# Designing a minibinder for an Enterobacteriaceae helix-turn-helix domain-containing protein

Target sequence: LGSNCSHFDFFFARKASMSTKNAQKEQKKESLITTHWGDDATIHGWTAIPNSLLMLQGDLGIGSTEMCILLNILMHQWPESGESISFPSIGTIASRIGVSKRTIQRGVSNLEALGILTRYQSTRNDPLTNGANIFDSTPLKEYLNKKAKGITISNSNKKKERKKERKPELHPT

Starting binder: GMTEAEIIIEAIRRGLLRMPPEDRKAFQDIAALDDVPDDAGAAGRPSAEQVVLYLQLHGRLKAFFFAELRRLRQ

Predicted starting complex, target first:
Amino acid sequence: LGSNCSHFDFFFARKASMSTKNAQKEQKKESLITTHWGDDATIHGWTAIPNSLLMLQGDLGIGSTEMCILLNILMHQWPESGESISFPSIGTIASRIGVSKRTIQRGVSNLEALGILTRYQSTRNDPLTNGANIFDSTPLKEYLNKKAKGITISNSNKKKERKKERKPELHPT
Amino acid sequence: GMTEAEIIIEAIRRGLLRMPPEDRKAFQDIAALDDVPDDAGAAGRPSAEQVVLYLQLHGRLKAFFFAELRRLRQ
Repeated sequence: LGSNCSHFDFFFARKASMSTKNAQKEQKKESLITTHWGDDATIHGWTAIPNSLLMLQGDLGIGSTEMCILLNILMHQWPESGESISFPSIGTIASRIGVSKRTIQRGVSNLEALGILTRYQSTRNDPLTNGANIFDSTPLKEYLNKKAKGITISNSNKKKERKKERKPELHPT
Repeated sequence: GMTEAEIIIEAIRRGLLRMPPEDRKAFQDIAALDDVPDDAGAAGRPSAEQVVLYLQLHGRLKAFFFAELRRLRQ
């Protein structure tokens, strides 16, 4: 009677278990994206990013190649879960962008060096995971939240510093 | 206790074990291309179909992964 679709029904049941208000919010957002871009363009989903990533990319030192790689890593996240983990294939990223795997690996290393991404690798002794790359963008999330809050704090500090500049200089470090 | 990284990796492992064997193998075969050197040419590159398939299989792993992750964090 419906048991054959239990896996699919479970997925939809999980969405329906959200509060009615939250479920209506999520449905409206999905409809707006699909309506705006069209069903065909969104057949493989869509990736949301905060404007702050784009606004702060220069301050972060993210080059255009690294931004392209980062977006391809982020497309494998499931943000509705609250998790900042993704495990894309390096080869599939390289294929989508049209560059070598070496270019992707260098870009990942650059992102790690900027302190916005952490890479974990599973052991090669486990044949199921066999050295899989797992990316954690929690550092990026923390940076963006701190920087937006820091802009607010920085504006407050600029007002306090203007008062202090009629007096002695800034606090020592 | 397990580190957060160990918990994540274990959740992936358990999630993969819950996938149909055919899906698990396809996922692993595409991921294994990461290890093929660039100078192997087309043999080391996933096809357009494999790129799409990987995204689909990654999506199918999602529910299994989060179920196991929740279990491990209890």

Every structure here is predicted, and every binding outcome is computed from those structures rather than measured.

## Mutant 1

Q: We swap the binder's Pro20 to Ser, Tyr54 to Met and Lys62 to Ala. Pro20, in a loop, has no steady partner. In helix 3, Tyr54 hydrogen-bonds to the target's Phe87 and Ser89 backbone, and Lys62 salt-bridges target Glu80. Is predicted binding lower or higher?

A: Higher, so this becomes the working design. Met54 rests on target Ser89 and Thr92, Ala62 keeps Lys62's contact with target Trp78, and Ser20 stays free. Binder Arg13 gains a salt bridge to target Asp126, which may help offset the lost bonds.

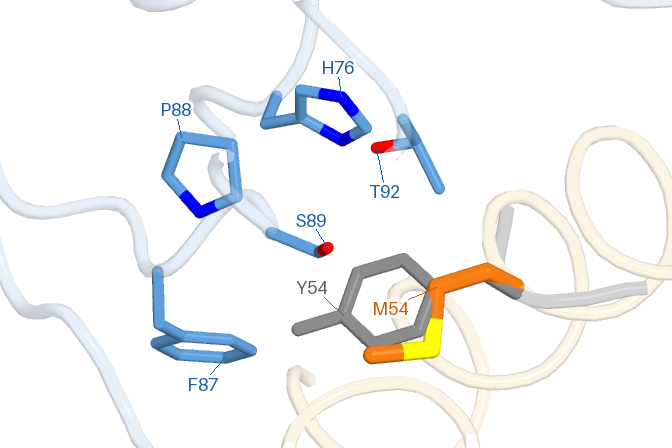
Tyr54 to Met near target Phe87, Ser89 and Thr92, with the old side chain gray, the new one orange and target residues blue. The close-ups each come from a single predicted structure, whose polar contacts are dashed; the text follows the consensus of the predictions, so the two can differ.

## Mutant 2

Q: Binder Arg13 (helix 1) pairs with target Asp126, Ala31 (helix 2) grazes target Gly131, and Arg73 (helix 3) pairs with target Glu83. Verdict on Arg13 to Asp, Ala31 to Asn and Arg73 to Lys?

A: Strongly detrimental in the prediction, with no reliable placement for the binder. Asp13 would plausibly repel target Asp126.

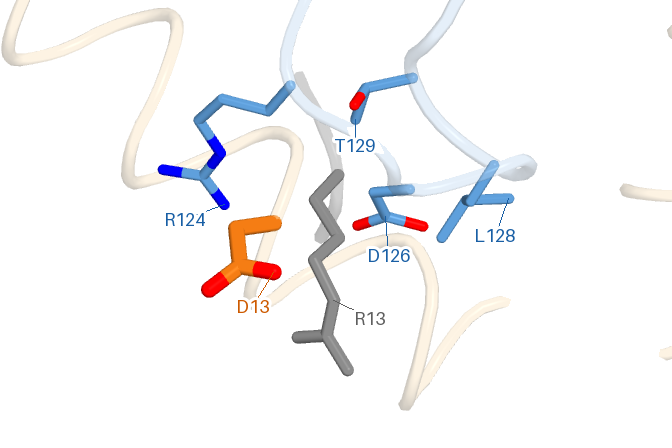
Arg13 to Asp, overlaid on the earlier pose near target Asp126 and Leu128.

## Mutant 3

Q: In binder helix 2, Arg24 brushes target Leu128, and Asp34 hydrogen-bonds to target Ser89, Asn133 and the Ile90 and Gly91 backbone. Loop residue Pro46 lies against target Gly91 and Thr92. Quick check on Arg24 to Leu, Asp34 to Ile and Pro46 to Phe: gain, loss or wash?

A: A large predicted loss, with no dependable docking. Isoleucine's side chain cannot accept hydrogen bonds, one likely cause.

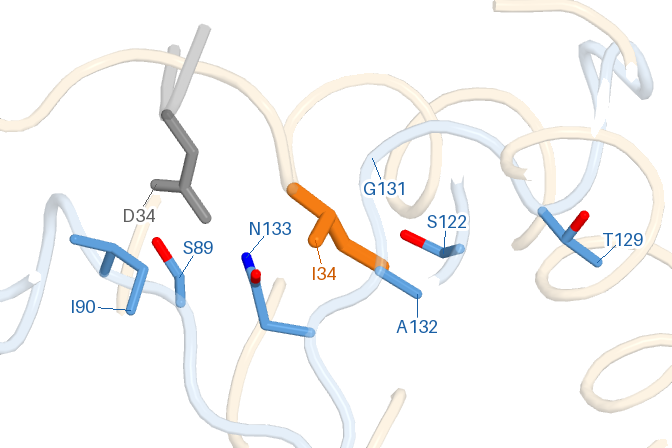
Asp34 to Ile, overlaid on the earlier pose near target Ser89, Ile90 and Asn133.

## Mutant 4

Q: Binder Leu16 (helix 1) leans on target Leu128, while Ala31 and Pro46 sit by target Gly131 and Gly91, respectively. Should I expect Leu16 to Trp, Ala31 to Ser and Pro46 to Thr to boost binding?

A: No, expect a steep decline, with no trustworthy complex. Tryptophan may crowd the target loop, and losing proline may loosen the binder's.

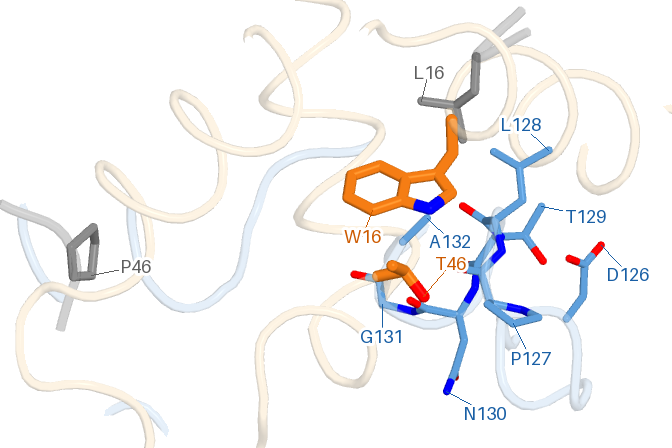
Pro46 to Thr and Leu16 to Trp, overlaid on the earlier pose with target Asp126 through Ala132.

## Mutant 5

Q: In binder helix 3, His58 hydrogen-bonds to target His76 and the Phe87 backbone, Phe65 covers target Ile85 and Phe87, and Leu69 meets target Glu83. If we swap His58 to Arg, Phe65 to Tyr and Leu69 to Met, do we lose affinity?

A: Yes, predicted affinity falls sharply. Arg58 keeps the backbone bond but loses target His76 and Trp78, Tyr65 keeps its partners, and Met69 only skims Glu83. Arginine may be too long for this site.

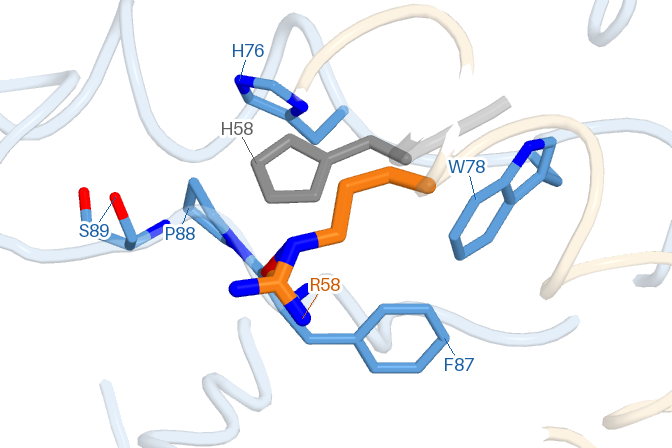
His58 to Arg near target His76, Trp78 and Phe87.

## Mutant 6

Q: Binder Ala5 (helix 1) contacts target Tyr120, Pro46 target Gly91 and Thr92, and Leu61 (helix 3) target Phe87. Suppose we swap Ala5 to Arg, Pro46 to Val and Leu61 to Glu. What happens to binding?

A: It would probably weaken greatly. Arg5 adds a bond to the target's Gln121 backbone, but Val46 and Glu61 disengage and the binder shifts. Its loop loses bonds to target Lys101 and Arg102. Glutamate likely suits the nonpolar Phe87 ring poorly.

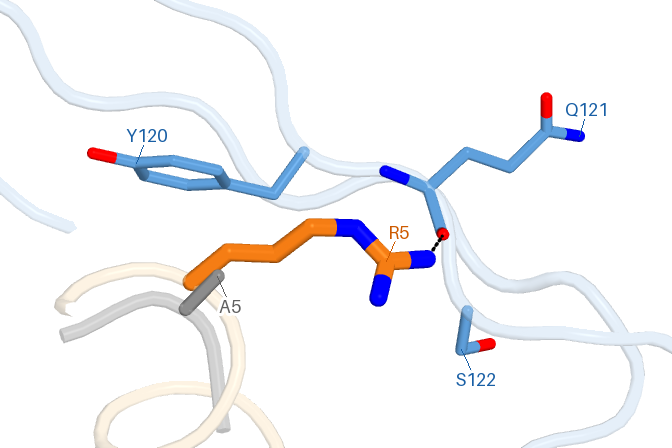
Ala5 to Arg near target Tyr120, Gln121 and Ser122.

## Mutant 7

Q: In binder helix 2, Ile30 grazes target Ser89 and Thr92, and Asp34 bonds around target Ile90. Val52 (helix 3) brushes target His44. Is predicted binding lower or higher after Ile30 to Arg, Asp34 to Leu and Val52 to Ala?

A: Much lower. Arg30 finds no steady partner, and Ala52 still brushes His44. Leu34 rests on target Gly91 and Thr92 without hydrogen bonds, again suggesting that this site needs an acceptor.

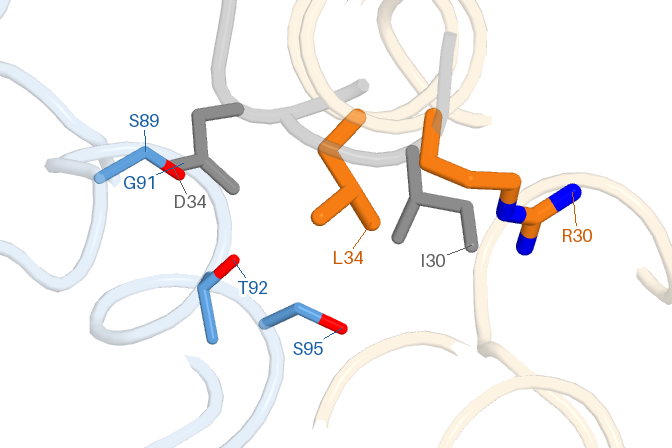
Asp34 to Leu and Ile30 to Arg near target Ser89, Gly91 and Thr92, with the old binder overlaid on the new pose.

## Mutant 8

Q: Binder loop residue Arg45 skims target Ser95, Val51 (helix 3) contacts target Thr92, and terminal Gln74 is free. Verdict on Arg45 to Phe, Val51 to Leu and Gln74 to Arg?

A: Severely detrimental, as modelled, and the binder's position becomes uncertain. The modest original contacts do not explain why.

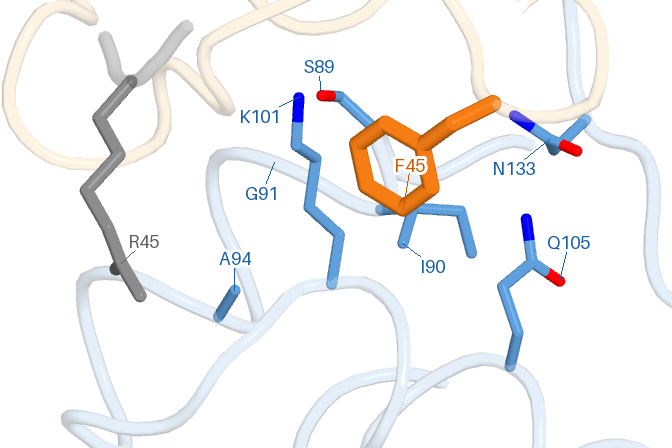
Arg45 to Phe, overlaid on the earlier pose near target Gly91, Ala94 and Lys101.

## Mutant 9

Q: Binder Ile9 (helix 1) lightly touches target Gln121, Thr129 and Ile134. Ala31 borders target Gly131, and Phe65 covers target Ile85 and Phe87. Ile9 to Val, Ala31 to Leu and Phe65 to Gln: gain, loss or wash?

A: A heavy predicted loss, with no convincing arrangement. Glutamine may suit the nonpolar patch poorly, and position 31 may have little room.

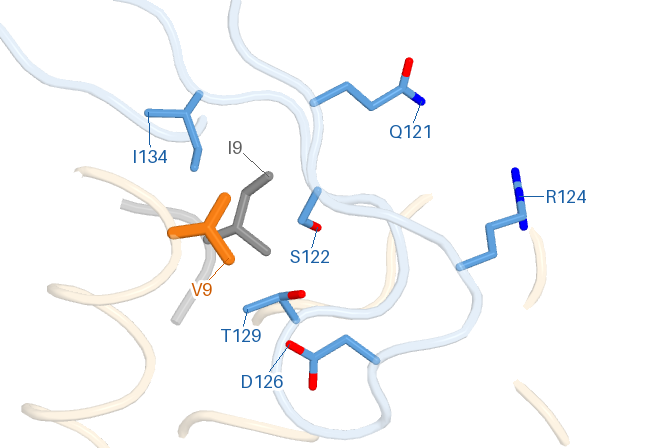
Ile9 to Val near target Gln121, Thr129 and Ile134.

## Mutant 10

Q: Binder Phe27 (helix 2) has no steady partner, loop residue Val36 bonds through its backbone to target Lys101, and Leu55 (helix 3) contacts target His44. Should I expect Phe27 to Tyr, Val36 to Lys and Leu55 to Asp to boost binding?

A: Yes, a boost is likely, and all three swaps enter the working design. Tyr27 grazes target Phe87, Lys36 keeps the backbone bond, and Asp55 salt-bridges target Arg96. That charge pairing may contribute, though it is not tested alone.

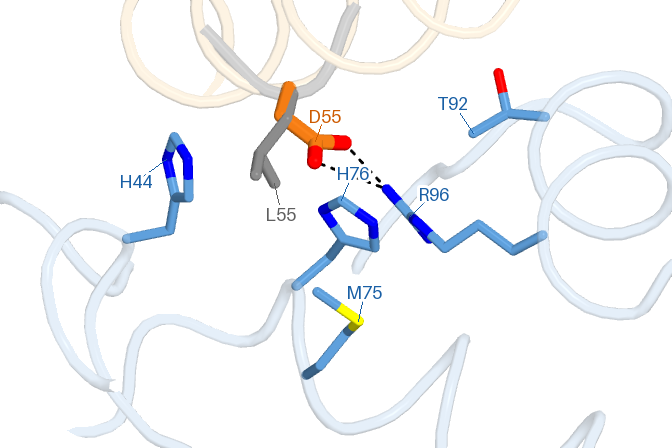
Leu55 to Asp near target His44 and Arg96.

## Mutant 11

Q: Binder Leu17 (helix 1) lies against target Leu128. In helix 3, Ala62 meets target Trp78 and Arg70 is free. If we swap Leu17 to Phe, Ala62 to Asp and Arg70 to Gly, do we lose affinity?

A: Yes, computed affinity drops steeply. Asp62 hydrogen-bonds to Trp78, but neighbouring binder Ala63 loses that ring. Phe17 leaves Leu128, and Gly70, still free, may destabilize the helix.

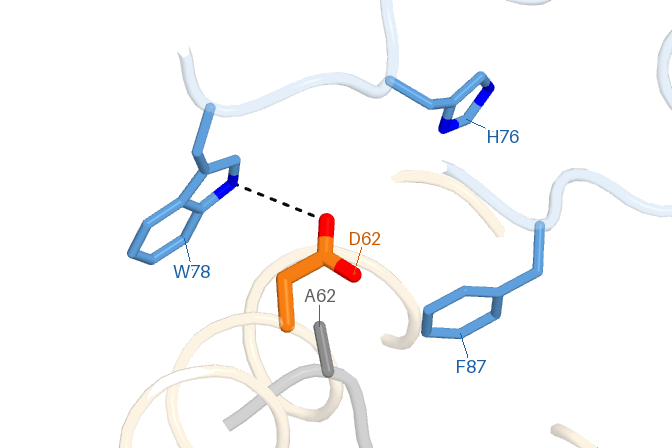
Ala62 to Asp near target His76, Trp78 and Phe87.

## Mutant 12

Q: Binder Glu4 (helix 1) brushes target Tyr120, while Ala62 and Ala63 (helix 3) sit against target Trp78. Suppose we swap Glu4 to Asp, Ala62 to Gly and Ala63 to His. What happens to binding?

A: It would probably weaken. Asp4 and His63 lose contact, and Gly62 only skims Trp78. Alanine's methyl group seems a better fit against that ring.

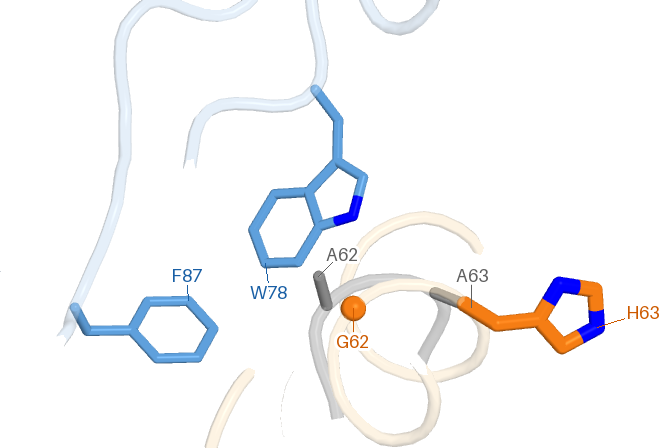
Ala63 to His and Ala62 to Gly near target Trp78 and Phe87.

## Mutant 13

Q: Binder Pro46 contacts target Gly91 and bonds through its backbone to target Ser95. In helix 3, Val51 meets target Thr92 and Arg96, and Phe66 spans target Trp78, Ser81, Glu83 and Ile85. Is predicted binding lower or higher after Pro46 to Ser, Val51 to Thr and Phe66 to Trp?

A: Far lower. Trp66 keeps its partners, but Thr51 loses Thr92 and Ser46 disengages. As with Val46, loop bonds to target Lys101 and Arg102 disappear, suggesting that proline shapes this loop.

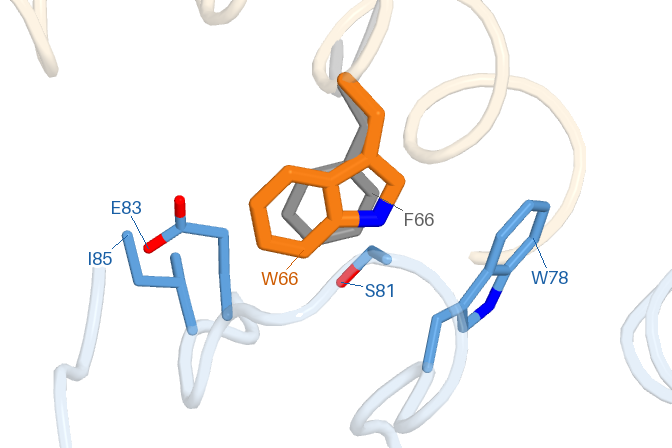
Phe66 to Trp near target Trp78, Ser81, Glu83 and Ile85.

## Mutant 14

Q: Binder Leu17 contacts target Leu128, Asp55 pairs with target Arg96, and Leu69 meets target Glu83. Verdict on Leu17 to Ile, Asp55 to Trp and Leu69 to Phe?

A: Strongly detrimental by prediction, with no credible binding geometry. Tryptophan adds bulk and cannot form the salt bridge, which may account for part of it.

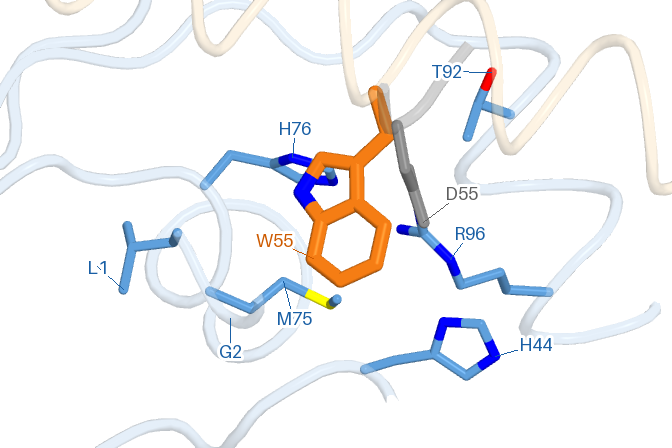
Asp55 to Trp, overlaid on the earlier pose near target His44, His76 and Arg96.

## Mutant 15

Q: Binder Ile9 lies along target Tyr120, Gln121 and Ser122. In helix 3, Met54 grazes target Ser89 and Thr92, and Gly59 grazes target Trp78. Ile9 to Asn, Met54 to His and Gly59 to Met: gain, loss or wash?

A: A predicted wash, so the working design stays. Asn9 hydrogen-bonds to Ser122, His54 bonds to the Ser89 backbone, and Met59 brushes target Leu1, His7 and Trp78. The new bonds may merely offset lost packing.

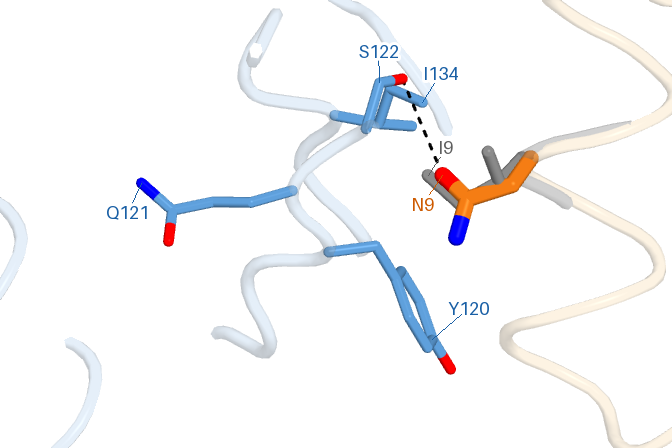
Ile9 to Asn near target Tyr120, Gln121 and Ser122.

## Mutant 16

Q: Binder Ile12 (helix 1) contacts target Phe87 and Ile134, His58 bonds to the Phe87 backbone, and Gly59 skims target Trp78. Should I expect Ile12 to Tyr, His58 to Asp and Gly59 to Asp to boost binding?

A: Yes, a boost is predicted, making this the working design. Tyr12 keeps its partners and also reaches target Thr129 and Ala132. Asp58 hydrogen-bonds to target His76, while Asp59 meets target Leu1 and bonds to the Gly2 backbone. Fuller packing and the added polar contacts may both help.

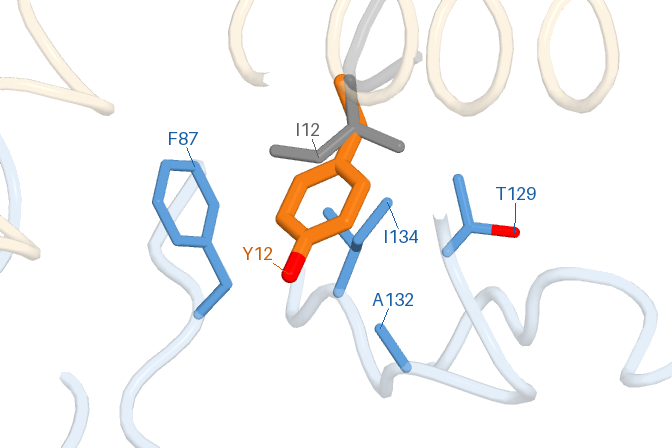
Ile12 to Tyr near target Phe87, Thr129, Ala132 and Ile134.

## Mutant 17

Q: Binder Tyr12 spans target Phe87, Thr129, Ala132 and Ile134, Asp55 pairs with target Arg96, and Ala62 meets target Trp78. If we swap Tyr12 to Ile, Asp55 to Leu and Ala62 to Lys, do we lose affinity?

A: Yes, modelled affinity falls sharply. Ile12 loses Thr129 and Ala132, and Leu55 trades the salt bridge for contact with target His44. Lys62 adds a bond to the target's His76 backbone, apparently too little to compensate.

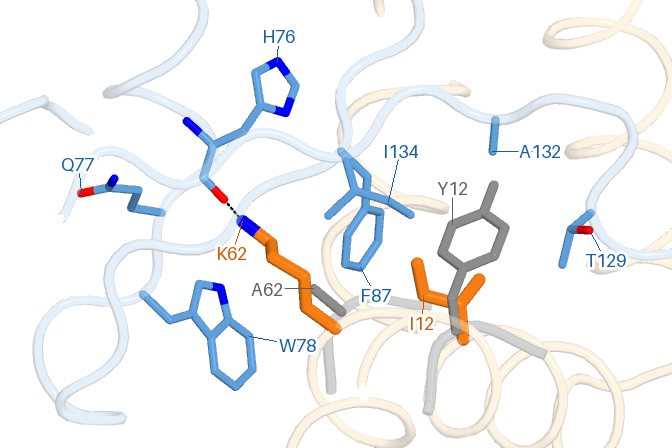
Tyr12 to Ile and Ala62 to Lys near target His76, Trp78, Phe87 and Thr129.

## What this target wants

Mutant 16 is the best design, carrying the swaps from mutants 1, 10 and 16. Its interface is confidently modelled, and its predicted binding is far better than the starting binder's.

Final binder: GMTEAEIIIEAYRRGLLRMSPEDRKAYQDIAALDDKPDDAGAAGRPSAEQVVLMDQLDDRLAAFFFAELRRLRQ

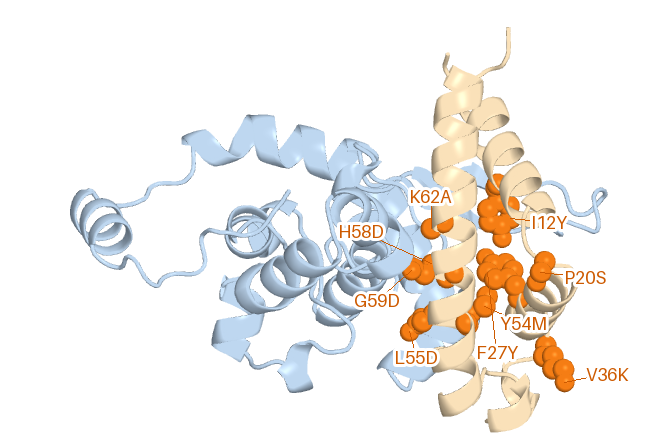
The final complex, with the target pale blue, the binder pale orange and side chains that differ from the start as orange spheres.

Swaps always come in groups, so each preference is an inference.

On binder helix 1, the predictions favor a large aromatic at 12, between target Phe87 and Ile134, with Arg13, Leu16 and Leu17 against target Leu128.

In the binder's middle, they favor Asp34 accepting hydrogen bonds from the target's Ile90 and Gly91 backbone, and a small Ala31. Pro46 appears to support the loop that grips target Lys101 and Arg102.

On helix 3, they favor aspartates at 55, 58 and 59, facing target Arg96, His76 and Gly2, respectively. Alanines at 62 and 63 suit target Trp78, while nonpolar Leu61, Phe65 and Phe66 cover the target's Ile85 and Phe87.

The predictions argue against replacing Pro46, putting nonpolar side chains at 34 or 55, reversing the charge at 13, or placing charged ones at 61 or 62.